# Mutations in a minibinder against a CBS-domain protein from Hahella

An isoleucine on one helix of the target, a CBS-domain-containing membrane protein from Hahella, lies where several side chains of a 92-residue minibinder converge. The structures and outcomes described here all come from computation, not measurement.

Target sequence: MILMKDVMSHPVHTLSTENSLADARKMMQEQGIRHIPVVNAKNKLEGLVTQRDVFAAMDSSVYDMPPELMEAHESEIPVTQVMRTKVATASLDTPIRKAAEFLQTKKYGCLPVVENGHVVGILTGGDFIKIAINLLDLVEVEPEEEPS

Starting binder: MSEVQRIGEQLYHVVRFIASFDGGIPESDLEEFRRILESLSDRDLARLLQELKEILREYDRAYHRAGPGFFTALVRSILRRAREFDRARRAR

Here is the predicted structure of the unmutated complex.
Amino acid sequence: MILMKDVMSHPVHTLSTENSLADARKMMQEQGIRHIPVVNAKNKLEGLVTQRDVFAAMDSSVYDMPPELMEAHESEIPVTQVMRTKVATASLDTPIRKAAEFLQTKKYGCLPVVENGHVVGILTGGDFIKIAINLLDLVEVEPEEEPS
Amino acid sequence: MSEVQRIGEQLYHVVRFIASFDGGIPESDLEEFRRILESLSDRDLARLLQELKEILREYDRAYHRAGPGFFTALVRSILRRAREFDRARRAR
């Protein structure tokens, strides 16, 4: 049985409740991630910011704003203003098949992994690309003809 | 069931799960993919799976620049390659 701890991304990249939309966009770009848990000073999960949430927050304002002012504007928007606050989570011992079923029904695109309220990891769609590659690494290709 | 057939079945389930992230993949397209995988000889299936692995590697490298529809595009690329592979096989 494959468990959450076997496939989840860790250590997890997080933002604090004092971080801005600009911080979220920068982290997503620099770390190659699309989902960021937001935590308080005690490292307790408070919410989740997704790439879609960042895009949606900027659609109307970006259209009318010069690029050099856009980052300054993003810095004034707290992540708490755009984050989702009702976030489903999993534990380290959650079977991956159950986590996958949950992701399909909730449409979040990720599932934070918590231990005693503290974020210890995150499961995302990107993790399943890596799972698929690892699965296909087991495939042996037999020569059809023309052996040396 | 051979090992390569078992791997193909497991890949189908993973691809189906990936397809659920962004939506936009008709159920009939996923069923067609399953049928293609099930119809191939072990040799042809192994060859197709290696081609699909290269597509997955390409998208894995691009994940940090991912935008809306990233997973839909990945699945469409997988399905298109499988269809092309099956069509070419049948033409021989």

That isoleucine, target Ile129, meets binder Ile18 from helix 1, Leu56 and Asp60 from helix 3, and Phe70 and Leu74 from helix 4. It belongs to a largely hydrophobic face running from Gly125 to Val139, edged by the target's charged Lys130, Asp137 and Glu144. All mutations are in the binder, and each is made on the best design so far.

1. Phe17Glu + Leu49Tyr seems to leave predicted affinity about intact. On helix 1, Glu17 gives up phenylalanine's contact with target Leu103 but keeps Ala100 and Phe128 and forms a salt bridge with Arg97, perhaps in compensation. On helix 3, Tyr49 covers target Leu136 and Val139 as leucine does. The starting design stays.

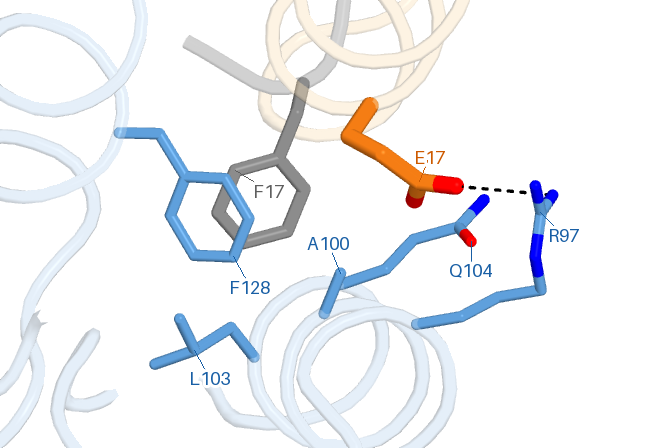
Phe17Glu near target Arg97, Ala100, Leu103 and Phe128, with the old side chain gray, the new one orange and target residues blue. The close-ups each come from a single predicted structure, whose polar contacts are dashed; the discussion ignores those that don't recur across predictions.

2. If Leu11Met + Asp22Glu were introduced, predicted binding would be essentially untouched. Met11, on helix 1, preserves the hydrophobic contact with target Leu136 and also reaches Ala132. Asp22 only grazes target Arg34, and Glu22 finds no stable partner. Neither mutation is kept.

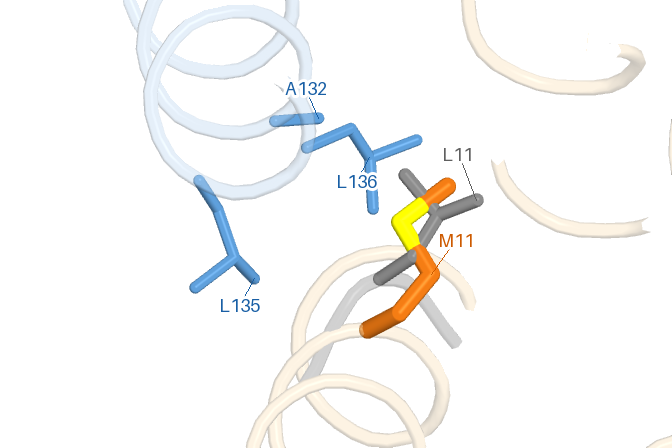
Leu11Met beside target Ala132, Leu135 and Leu136.

3. The mutant Gln50Leu + Lys53Tyr + Leu56Asp + Tyr63Arg is predicted to bind far more loosely than the best design so far, and is discarded. It cannot be placed reliably on the target, so only the old contacts offer clues. Gln50 hydrogen-bonds to the backbone of target Val139, Lys53 pairs with Asp137, and loop residue Tyr63 rests on Gly126. Leu56 sits among target Ile129, Ala132 and Ile133, where burying a carboxylate is a plausible, though unisolated, cost.

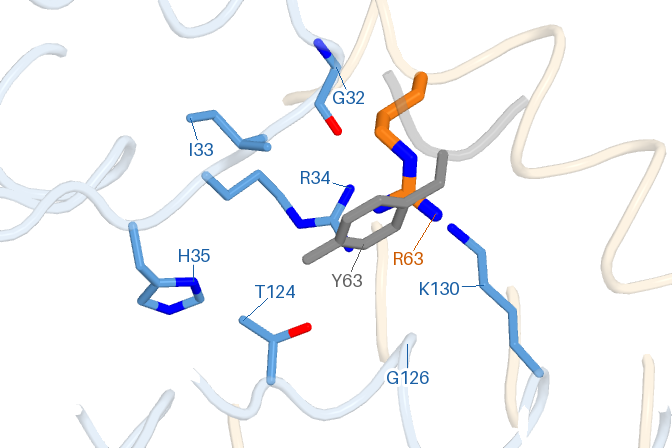
Tyr63Arg with target Gly32, Arg34, Gly126 and Lys130.

4. Phe17Val + Phe21Met appears to enhance predicted affinity. Val17 retains target Ala100 and Phe128 but releases Leu103, while Met21 retains Leu103 and Gly125 but releases Phe128. Since contacts are shed, the gain may reflect an easier fit of slimmer hydrophobic side chains on helix 1. The pair is carried forward.

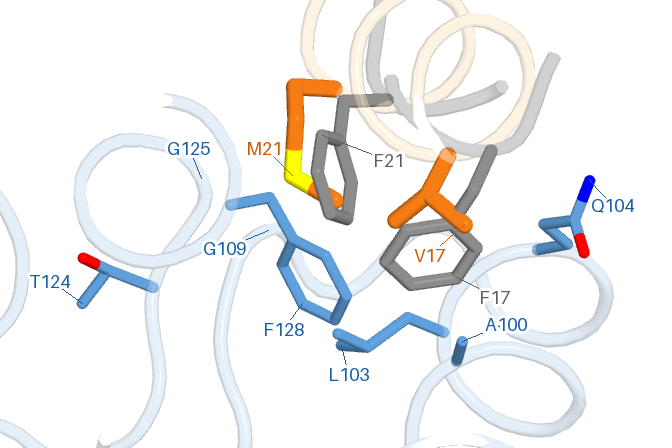
Phe17Val + Phe21Met against target Ala100, Leu103, Gly125 and Phe128.

5. With Lys53Arg + His64Tyr, binding is expected to stay much the same. Arg53 reproduces lysine's packing on target Leu136 and its salt bridge with Asp137. In the loop, His64 now has no lasting contact, and Tyr64 merely brushes target Gly32. The best design so far is unchanged.

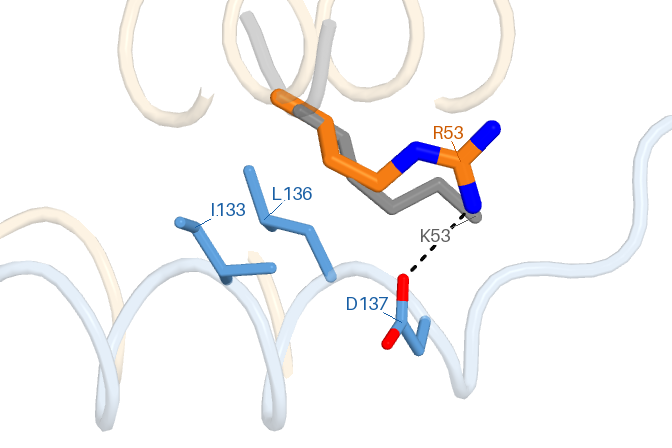
Lys53Arg beside target Ile133, Leu136 and Asp137.

6. Val17Met + Met21Gln gives a looser predicted binder and is dropped. Met17 adds target Arg97 to valine's partners, and Gln21 touches Leu103 and Gly125 just as methionine does. A polar amide may suit this nonpolar spot poorly, or position 17 may be crowded; this mutant cannot distinguish the two.

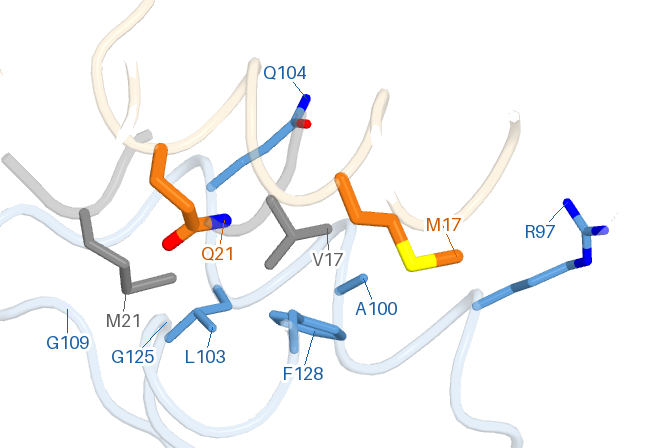
Val17Met + Met21Gln near target Arg97, Ala100, Leu103 and Gly125.

7. Phe71Asn + Leu74Arg seems to have little effect on predicted affinity. Both helix 4 positions lose most or all of their hold on target Ile129, although Asn71 still meets Gly125. Binder Asp60 also loses its salt bridge with target Lys130, while Met21 gains Thr124. The contacts do not explain this tolerance, and the mutant is not adopted.

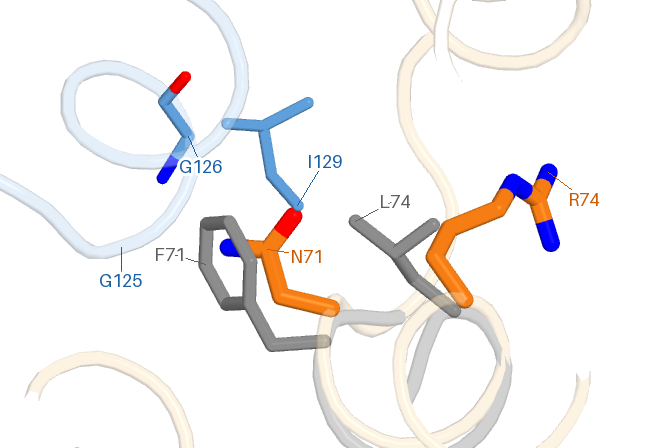
Phe71Asn + Leu74Arg near target Gly125, Gly126 and Ile129, with the old binder superposed on the new pose.

8. If Leu49Ile + Phe70Asp were made, modelled binding would hardly move. Ile49 keeps target Leu136 and Val139. Asp70 abandons the ring's contact with target Ile129 and only skims Arg34, suggesting that this part of helix 4 bears little load. Neither change is retained.

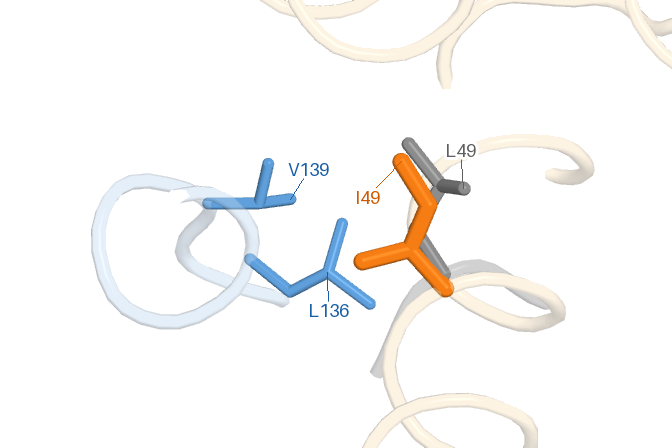
Leu49Ile against target Leu136 and Val139.

9. Leu49Ile + Asp60Gly + Tyr63Glu + Leu74Trp yields a much looser predicted binder, with no dependable pose, and is set aside. Ile49 is tolerated in mutant 8, which points to the others. Gly60 removes packing on target Ile129 and Ile133 and the salt bridge with Lys130, and may weaken helix 3. Glu63 replaces a ring lying on target Arg34 and Gly126, while Trp74 adds bulk where leucine meets Ile129.

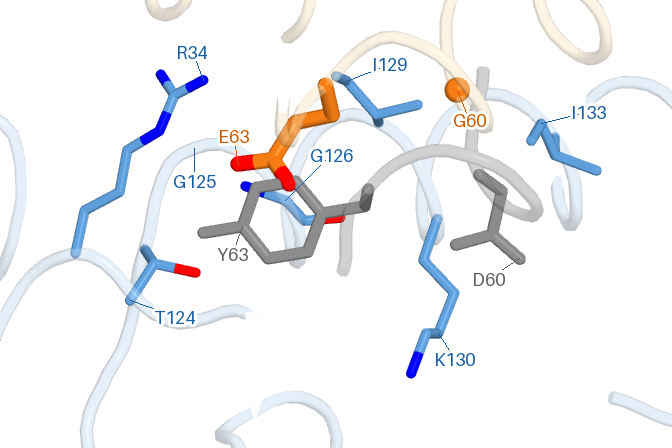
Asp60Gly + Tyr63Glu with target Arg34, Gly126, Ile129, Lys130 and Ile133.

10. Ile7Gly + Ile18Tyr + Ala46Gly + Tyr63His appears to diminish predicted affinity sharply and is not kept. Gly7 forfeits isoleucine's packing on target Leu135, Leu138 and Val139, and Gly46 and His63 make no lasting contact. Tyr18 stays on target Phe128 and Ile129 and hydrogen-bonds to their backbone, yet binder Val14, Val17 and Met21 each lose packing. The larger ring may displace helix 1, and glycines may destabilize both mutated helices.

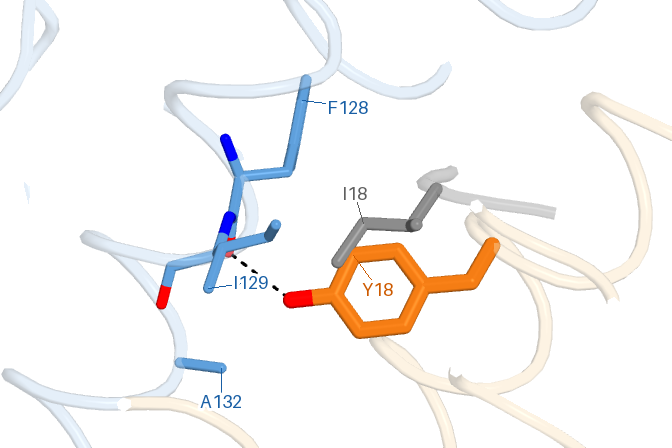
Ile18Tyr beside target Phe128, Ile129 and Ala132.

11. With Arg57Glu + Tyr63Pro, binding is expected to improve. Glu57 still packs on target Ile133, but trades a salt bridge with Asp137 for an unfavorable like-charge approach. Pro63 loses tyrosine's contacts with target Arg34 and Gly126. However, the backbones of binder Ala66 and Gly67 now hydrogen-bond to target Gln51 and Arg34, respectively, so proline may set the loop in a useful shape. Both mutations are carried forward.

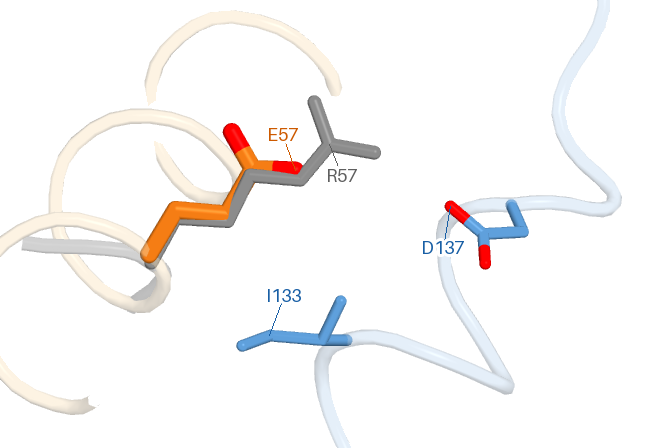
Arg57Glu near target Ile133 and Asp137.

12. The mutant Leu11Trp + Asp22Gly + Arg47Leu + Glu57Ala is predicted to bind far more loosely and is discarded. Gly22 removes the salt bridge that Asp22 now makes with target Arg34. Leu47, on helix 3, exchanges one with Glu144 for packing on Val141, and Ala57 scarcely reaches Ile133. Trp11 extends from target Leu136 to Ala132 and Leu135, but binder Ile7 and Leu49 lose packing nearby. Crowding and lost charge pairs may both contribute.

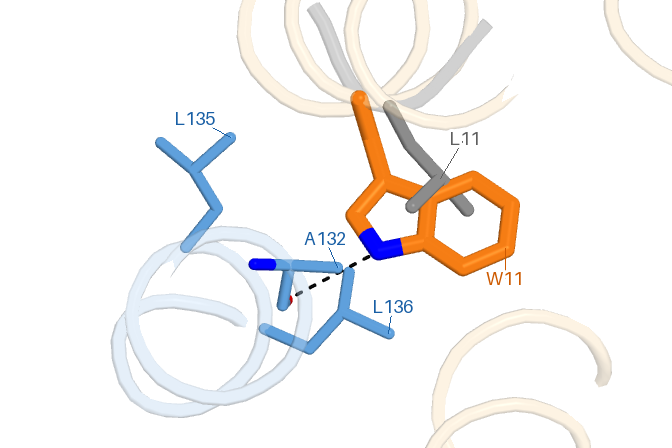
Leu11Trp near target Ala132, Leu135 and Leu136, with the old binder superposed on the new pose.

13. His13Arg + Gly67Glu + Phe70Tyr + Arg89Tyr seems to strengthen predicted binding. Positions 13 and 89 have no steady target contact before or after. Glu67 preserves the backbone hydrogen bond to target Arg34, and Tyr70 stays on Ile129. The backbone of binder Arg65 now also bonds to target Arg34, suggesting a better-seated loop, although no single mutation can be credited. All four are carried forward.

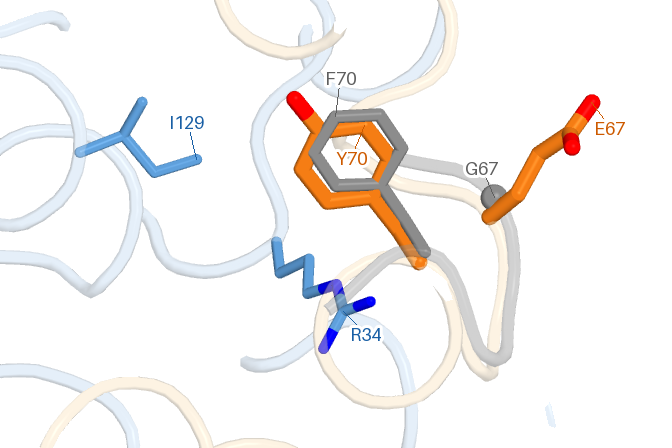
Gly67Glu + Phe70Tyr beside target Arg34 and Ile129.

14. If Arg16Tyr + Lys53Arg + Glu57Ile + Arg65Glu were made, predicted binding would be severely compromised. Tyr16 settles on target Gln104, which arginine only grazes, while binder Ser20 loses that contact. Arg53 and Ile57 keep their packing, and Arg53 its salt bridge. Glu65 retains the bond to target Arg34 and adds one to the Gly126 backbone. Like-charge approaches to target Asp137 and Lys130 disappear, so the contacts leave the large loss unexplained. The mutant is dropped.

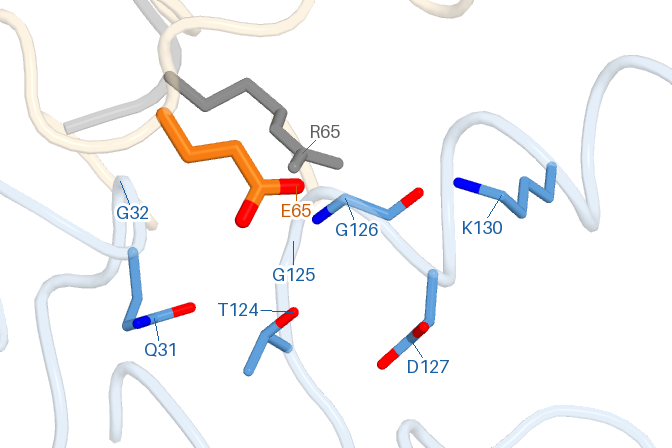
Arg65Glu near target Gly32, Gly126, Asp127 and Lys130.

15. Ile18Lys + Arg65Lys gives a looser predicted binder and is not adopted. Lys18 shifts from target Phe128 to Gly125 and brings a charge beside Ile129, probably a poor match for this hydrophobic surface. Lys65 loses the backbone bond to target Arg34, and binder Ala66, Tyr70 and Phe71 also shed contacts. Either mutation could be responsible.

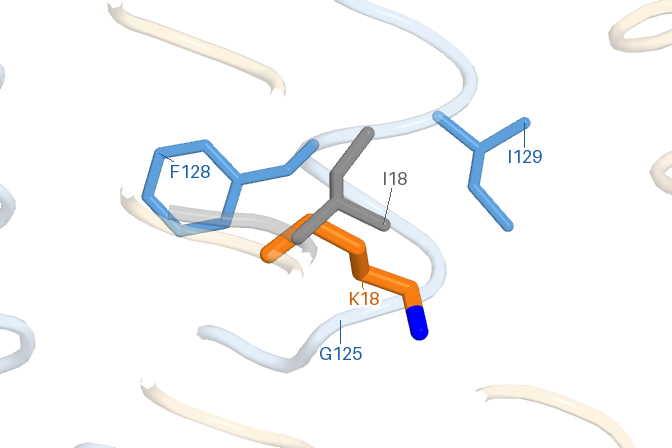
Ile18Lys against target Gly125, Phe128 and Ile129.

16. Arg43Lys + Leu49Phe + Glu57Ala + Tyr70Phe appears to leave predicted affinity roughly intact. Lys43 loses only a faint touch on target Glu144 and Glu145, and Phe49 keeps Leu136 and Val139. Ala57 and Phe70 largely withdraw from target Ile133 and Ile129, and binder Arg65 loses its bond to Arg34. Relief of repulsion with target Asp137 may offset these losses. The mutations are not kept.

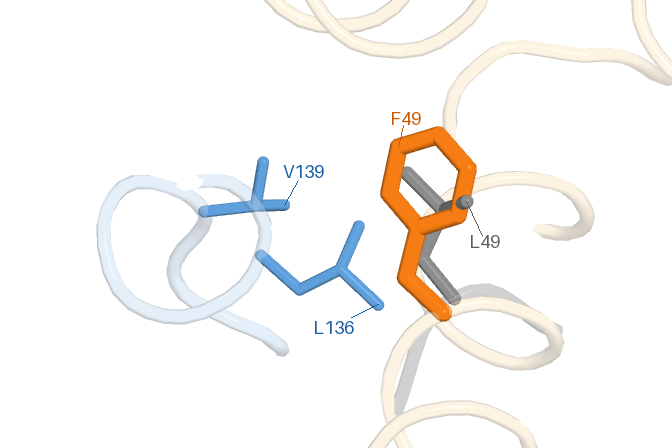
Leu49Phe against target Leu136 and Val139.

The best design overall is mutant 13, which combines His13Arg + Phe17Val + Phe21Met + Arg57Glu + Tyr63Pro + Gly67Glu + Phe70Tyr + Arg89Tyr. Its interface is confidently modelled, and it is predicted to bind far better than the start.

Final binder: MSEVQRIGEQLYRVVRVIASMDGGIPESDLEEFRRILESLSDRDLARLLQELKEILEEYDRAPHRAEPGYFTALVRSILRRAREFDRAYRAR

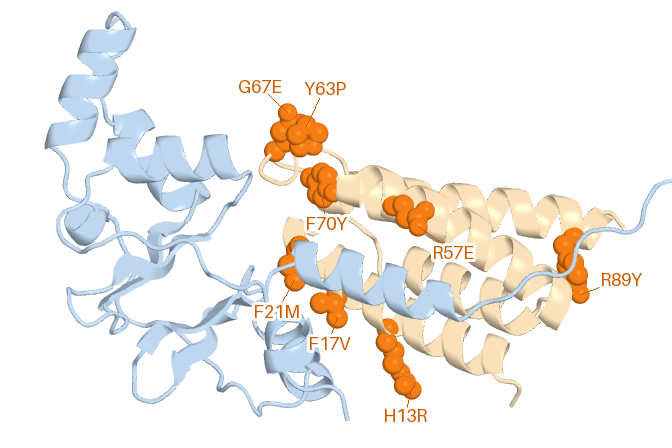
The final complex, with the target pale blue, the binder pale orange and side chains that differ from the start as orange spheres.

The predictions favor aliphatic side chains at binder positions 7, 11, 18 and 56, covering the target from Phe128 to Val139, with valine at 17 and methionine at 21 near target Ala100 and Leu103. Around this core, they favor keeping Gln50 on the target's Val139 backbone, a positive residue at 53 facing Asp137, and binder Asp22, Arg47 and Asp60 opposite target Arg34, Glu144 and Lys130. The best designs also have Pro63 and a loop whose backbone bonds to target Arg34 and Gln51. Position 49 accepts varied hydrophobic residues, and 70, 71 and 74 tolerate some polar ones.

Judging from combined mutations only, the predictions disfavor charge at 18 or 56, large rings at 11 or 18, and glycine in the interface helices. Added contacts or tidier charge pairing alone do not ensure better predicted binding.